A phenylalanine in a loop, with helices on either side, is the most distinctive residue of this site on a DUF503 domain-containing protein from Actinomycetota. The binder is a 120-residue nanobody. Every structure and binding effect described here is computed, and none is measured.

Target sequence: MYAAALRLEIRIPEARSLKDKRRIVKGLMGSLAGAFPVAVSEVGFQDQWQRATLGAALVAPQAGQLERIIHSVQHALRERPDIELLEVGISYLEER

Starting nanobody: QVQLVESGGGLVQAGGSLRLSCAASGSSIRRYSMGWYRQAPGKQREVVATSEVLGSTYYADSVKGRFTISRDNDKNTVDLQMNNLKPEDTADYYCRAKHALSDSDADAYWGQGTQVTVSS

Structure prediction before any mutation:
């Protein structure tokens, strides 16, 4: 079993209010969880208009599959013109 | 494992409009990059528009501003609204689905197509 946690640092330059940012982030998290086998939550910058930190967790039966999911998530995020992916942190977890 | 059925093609005069619809079955399109492609007689199949899994869209330069792709993950459909049609838009139009985790275009699923004819 292979598992990872992603820390996704994003900026939303078009957000004009905290309400607007939360709507955009909620929609983005829903799309991520719908398209990829990941659990997603907002974990930082909850009170900032143009920043969010998203946490995503995933498991896979093979290391190659885990890396493909991670790569595909990053690629899909970079295709969104209305957000900026500032940084991706990856923490790998091995089950004992 | 995905089946795609296109509809809405037909004959229309130049300057007119048509709406194509692609109904998917067998799997949810929320996990798929969806697209419309076209092939005119004697030409290679070309991309017209795509709808990516996180909501971004792409349009070929020849259709920008005239065509709009829209997906409905709840109805499992992808539509193409075609406005200000020109004779050069005459082609067979195909719906395409590619899984978000696929690394090969050979893994894509295709519909049977719907014919669009634009008369001058």
């Amino acid at each position: 079993m292979y598992a990872a946690a992603l820390r996704l640092e994003i900026r939303i330059p078009e957000a004009r209010s905290l309400k607007d940012k939360r709507r955009i982030v909620k929609g983005l998290m829903g799309s991520l969880a719908g398209a990829f086998p990941v659990a997603v939550s907002e974990v930082g910058f909850q009170d900032q208009w143009q920043r969010a930190t998203l946490g995503a967790a995933l498991v896979a039966p093979q290391a190659g599959q885990l890396e493909r999911i991670i790569h595909s998530v990053q690629h899909a995020l970079r295709e969104r013109p209305d957000i900026e992916l500032l940084e991706v942190g990856i923490s790998y977890l091995e089950e004992r | 494992q995905v089946q795609l059925v296109e509809s809405g093609g037909g004959l229309v005069q130049a300057g007119g409009s048509l709406r194509l619809s692609c109904a998917a079955s067998g799997s949810s399109i929320r996990r798929y990059s969806m697209g419309w492609y076209r092939q005119a007689p004697g030409k290679q199949r070309e991309v017209v528009a795509t709808s990516e899994v996180l909501g971004s869209t792409y349009y070929a330069d020849s259709v920008k501003g005239r065509f709009t792709i829209s997906r409905d993950n709840d109805k499992n459909t992808v539509d193409l609204q075609m406005n200000n049609l020109k004779p050069e838009d005459t082609a067979d139009y195909y719906c395409r689905a590619k899984h978000a985790l696929s690394d090969s275009d050979a893994d894509a699923y295709w519909g049977q197509g719907t014919q669009v004819t634009v008369s001058s």

Numbering runs sequentially along each chain, with no antibody scheme. The phenylalanine is target F36. Edits are always in the nanobody, and each trial is compared with the baseline, the best design so far.

The first trial changes R to L at positions 30 and 31 in CDR1. R30 packs against target G34 and hydrogen-bonds to its backbone, while R31 rests on target A35. Do the predictions make this pair a priority? No, predicted binding falls sharply, and no reliable pose emerges. Leucine's side chain cannot hydrogen-bond, which may matter, but either edit could be responsible.

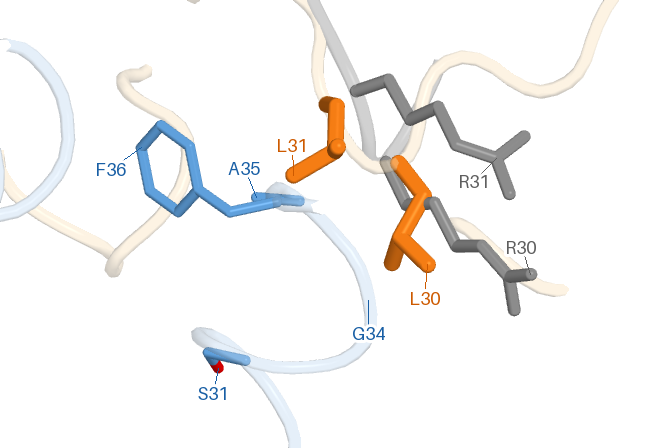
R to L at 30 and 31, overlaid on the earlier pose near target G34 and A35, with old side chains gray, new ones orange and the target blue. Throughout, dashed lines are the polar contacts of just the one model drawn; the text counts only contacts that most of the models share.

Next come R to M at position 30 and L to I at position 101 in CDR3, where leucine touches target F36 and I69. Is this variant predicted to bind more strongly? No, about equally. M30 keeps the packing on target G34 without the hydrogen bond. I101 adds target P37 and R68, and binder D103 now packs on R68. A loss and a gain may be cancelling.

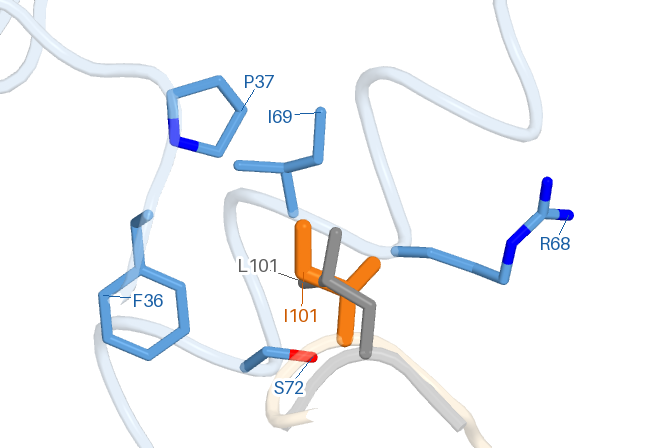
L to I at 101, with target F36, P37, R68 and I69.

CDR3's S102 has no steady contact with the target. Is S to F at position 102 predicted to give the better binder? No, a worse one. The ring only grazes target R68, so it probably adds greasy surface with little to bury it against.

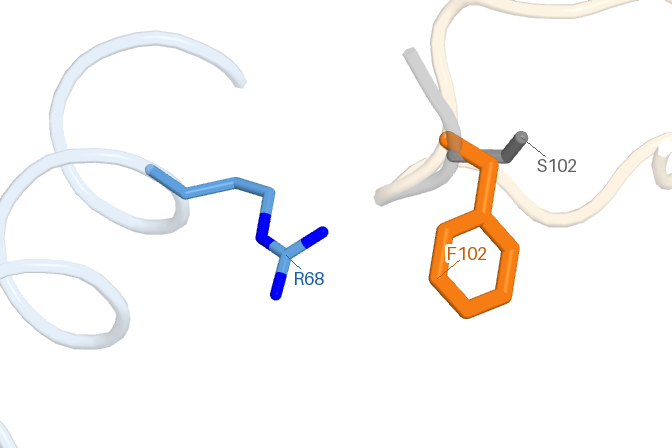
S to F at 102, with target R68.

Now L to I at position 101 is tried alone, replacing the leucine against target F36 and I69. Does it reduce predicted affinity? No, affinity seems to increase, and this becomes the baseline. Isoleucine keeps both contacts and reaches target R68, as does binder D103. Its branch near the backbone probably suits this patch, and the gain suggests that M30 was a drag earlier.

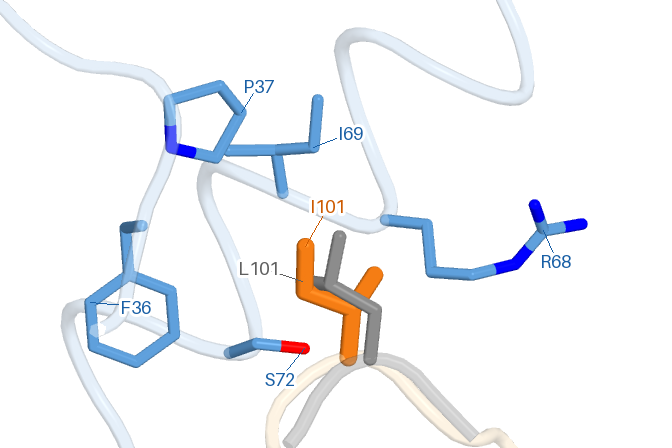
L to I at 101, with target F36, R68 and I69.

R30 now simply packs on target G34, and I101 on target F36, R68 and I69. What is the predicted verdict on R to H at position 30 with I to V at position 101? Strongly unfavorable, with no dependable pose. Both side chains shorten and may lose their reach.

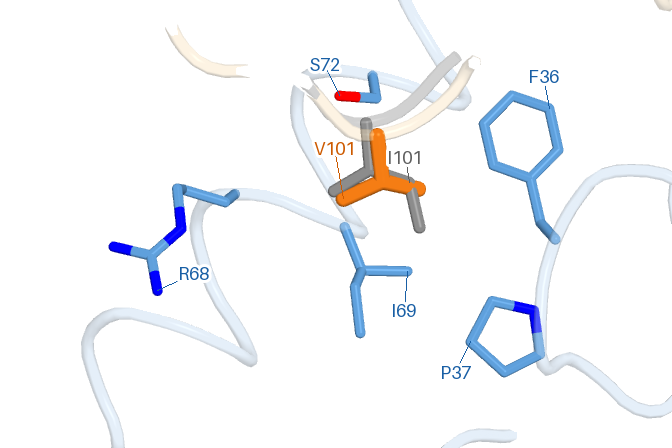
I to V at 101, with target F36, R68 and I69.

R to G at position 30 removes the side chain lying on target G34. Should it be prioritized? No, predicted binding falls. Glycine only brushes target G34 and A35, suggesting that arginine's long stem supplies useful packing.

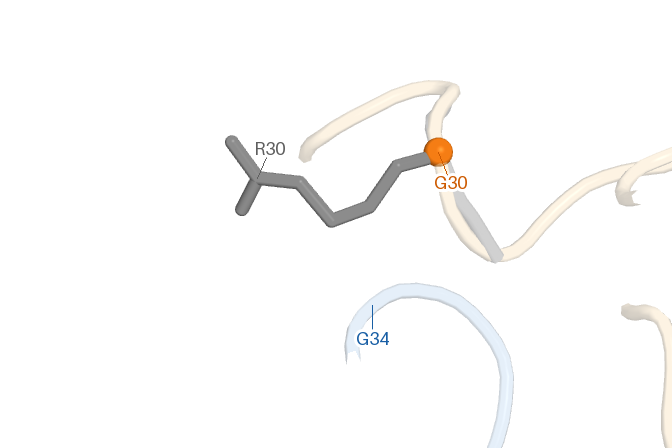
R to G at 30, with target G34.

The next trial pairs S to N at position 56 in CDR2 with S to F at position 102. S56 skims target E79, R80 and P81, while S102 has no steady partner. Is the pair predicted to bind more strongly? Yes, and both edits join the baseline. N56 hydrogen-bonds to the backbone of target E79 and packs on R80 and P81. F102 again grazes target R68, and binder D103 loses its packing there. Asparagine is the likelier source of the gain, since F102 alone hurt an earlier design, but it is not tested alone.

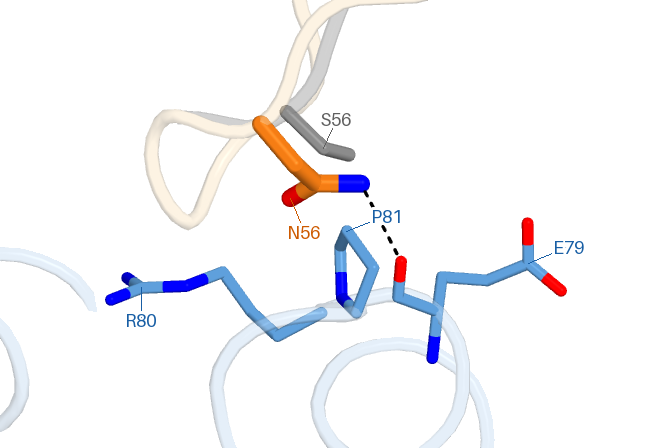
S to N at 56, with target E79, R80 and P81.

CDR2's L54 nestles among target L28, S31, L32, A76 and L77, its backbone hydrogen-bonding to R80, while N56 holds target E79 to P81. Is L to F at position 54 with N to S at position 56 predicted to be better? No, far worse, and the binder cannot be placed reliably. The ring may crowd the pocket, while serine probably gives up asparagine's grip.

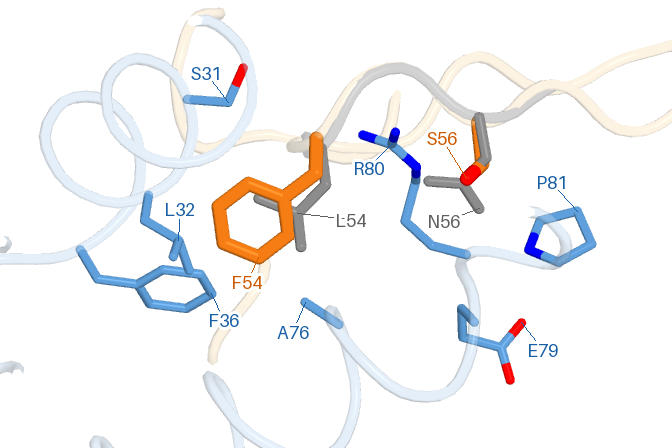
L to F at 54 and N to S at 56, overlaid on the earlier pose near target L32, A76 and E79.

R to Q at position 30 and I to N at position 101 replace the residues against target G34 and against target F36, P37, R68 and I69, respectively. Do they reduce predicted affinity? Yes, steeply, leaving no trustworthy pose. A polar amide plausibly suits the greasy F36 and I69 surface poorly, though Q30 may contribute.

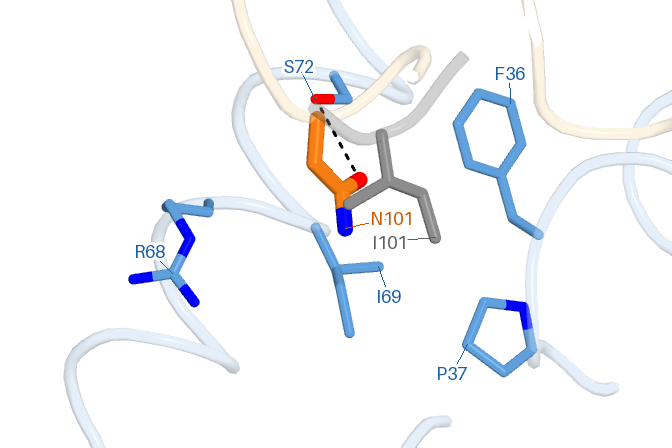
I to N at 101, with target F36, P37 and I69.

L to A at position 54 and N to G at position 56 trim the side chains in the target's L32 pocket and on its E79 to P81 stretch. What is the predicted verdict? Much weaker binding, with no settled pose. Alanine likely leaves a cavity, and glycine has no side chain to hydrogen-bond with.

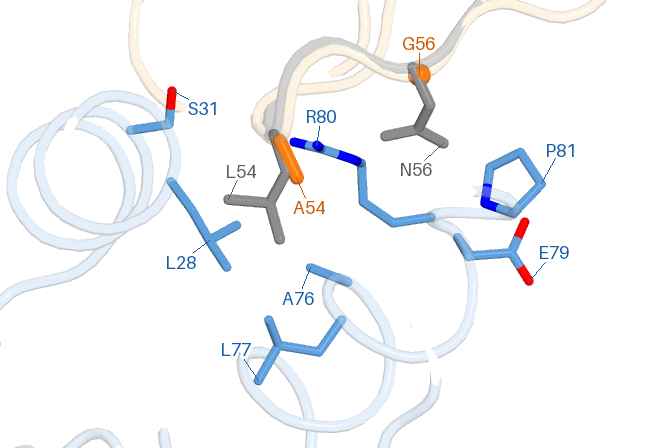
L to A at 54 and N to G at 56, overlaid on the earlier pose near target L28, L77 and E79.

N56 bonds to target E79's backbone, and CDR3's A100 sits on target F36. Should N to E at position 56 with A to T at position 100 be prioritized? No, predicted binding drops heavily and the pose is uncertain. Glutamate brings negative charge near target E79 and cannot donate the hydrogen bond, while threonine may crowd F36.

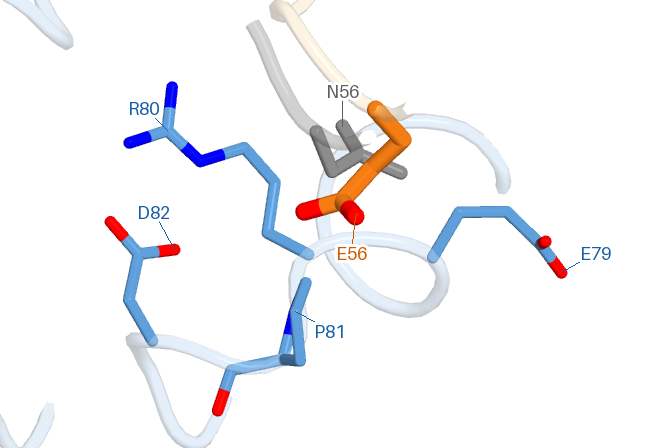
N to E at 56, with target E79, R80, P81 and D82.

R to F at position 30 and L to W at position 54 put rings in place of the residues on target G34 and in the target's L32 pocket. Is this a stronger binder in the model? No, far weaker, without a credible pose. Tryptophan may be too large for the pocket, though its effect cannot be separated from F30's.

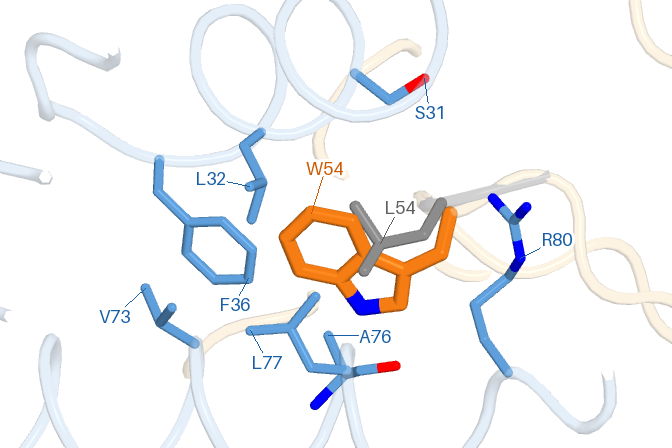
L to W at 54, overlaid on the earlier pose near target L32, V73, A76 and L77.

Both A100 and I101 lean on target F36. Is A to D at position 100 with I to V at position 101 predicted to be better? No, much worse, and no convincing complex forms. Burying a charge against the ring is probably costly, and valine offers less packing.

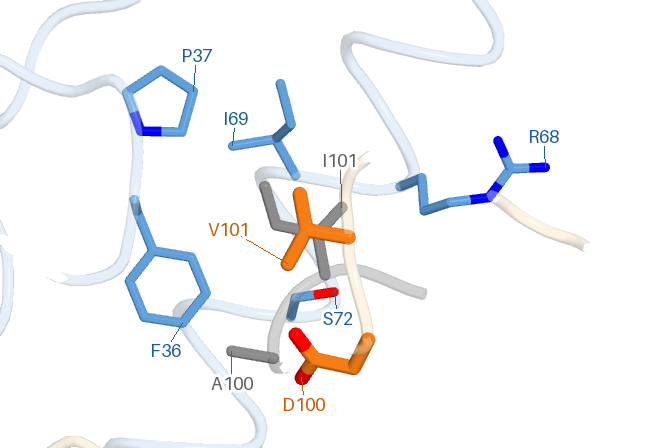
A to D at 100 and I to V at 101, overlaid on the earlier pose near target F36 and I69.

R30 touches target G34, and CDR2's V53 covers target A35 and F36. Does R to F at position 30 with V to P at position 53 reduce predicted affinity? Yes, severely, and the placement is unreliable. Proline may distort the loop carrying L54, but F30 could also be at fault.

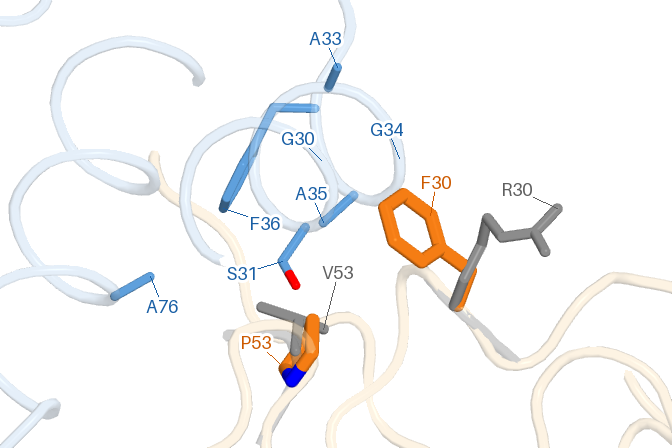
R to F at 30 and V to P at 53, overlaid on the earlier pose near target G34, A35 and F36.

N56 hydrogen-bonds to target E79's backbone and packs on R80 and P81. What is the predicted verdict on N to T at position 56? Unfavorable: weaker binding. Threonine keeps the hydrogen bond but loses the packing, so asparagine's value appears to extend beyond that bond.

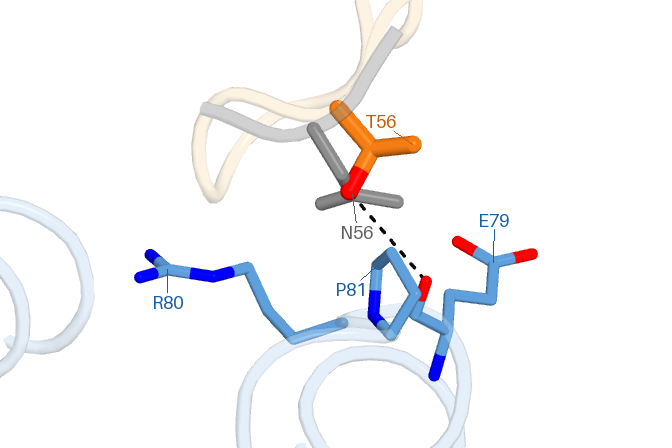
N to T at 56, with target E79, R80 and P81.

A to Y at position 100 replaces the methyl group against target F36. Is it one to prioritize? No, predicted binding falls greatly, with no clear pose. Together with the threonine and aspartate variants, this suggests there is little room here.

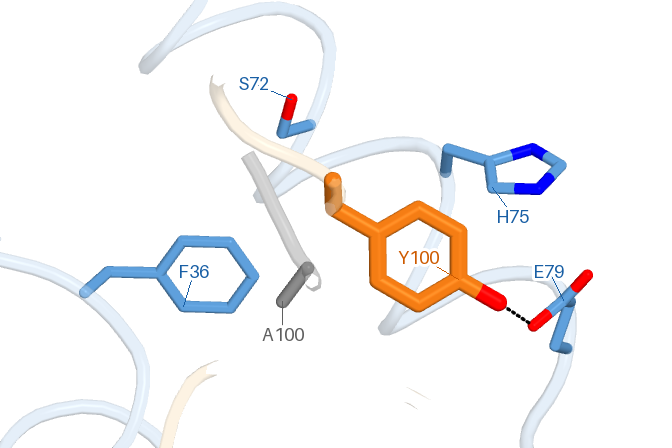
A to Y at 100, with target F36, S72 and H75.

R31 rests on target A35, and CDR3's S104 has no steady contact. Are R to K at position 31 and S to M at position 104 predicted to strengthen binding? Yes, and both enter the baseline. K31 only lightly touches target G34 and A35, and M104 finds no steady partner, so these contacts do not explain the gain.

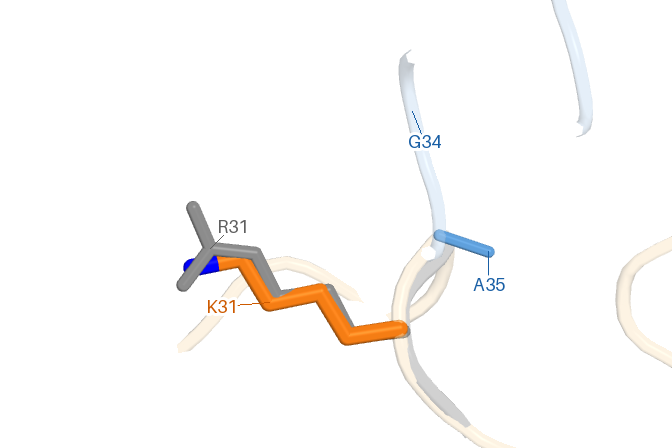
R to K at 31, with target G34 and A35.

This design is the best overall, predicted to bind far better than the start and with a confidently modelled interface. It carries K31, N56, I101, F102 and M104.

Final nanobody: QVQLVESGGGLVQAGGSLRLSCAASGSSIRKYSMGWYRQAPGKQREVVATSEVLGNTYYADSVKGRFTISRDNDKNTVDLQMNNLKPEDTADYYCRAKHAIFDMDADAYWGQGTQVTVSS

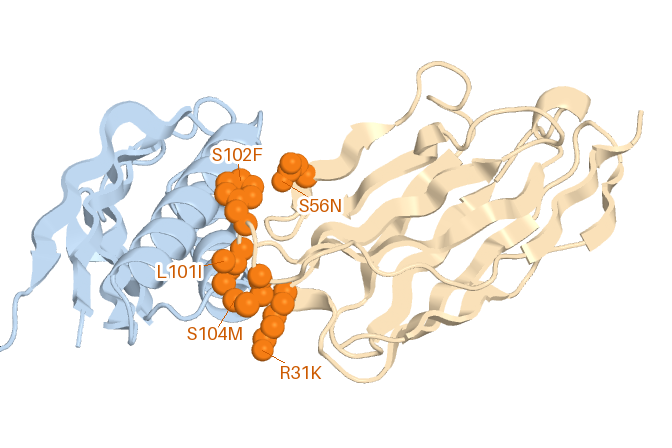
The final complex, target pale blue and binder pale orange, with side chains that differ from the start as orange spheres.

For this target, the predictions favor well-fitted nonpolar side chains at the center: leucine at 54 in the pocket between the target's helices, and valine at 53, a small alanine at 100 and isoleucine at 101 around target F36. At the edges, they favor arginine at 30 over target G34 and asparagine at 56 along target E79 to P81. In the final model, binder Y58 also hydrogen-bonds to target E79, and D103 packs on target R68. Binder F102 now lies against target H71, S72 and H75, its backbone bonding to S72, although its own benefit is unproven.

The predictions argue against bulk at 100, glycine at 30 and threonine at 56. With less certainty, because the edits come in pairs, they also discourage resizing L54, proline at 53, a smaller or polar residue at 101, and negative charge at 56 or 100.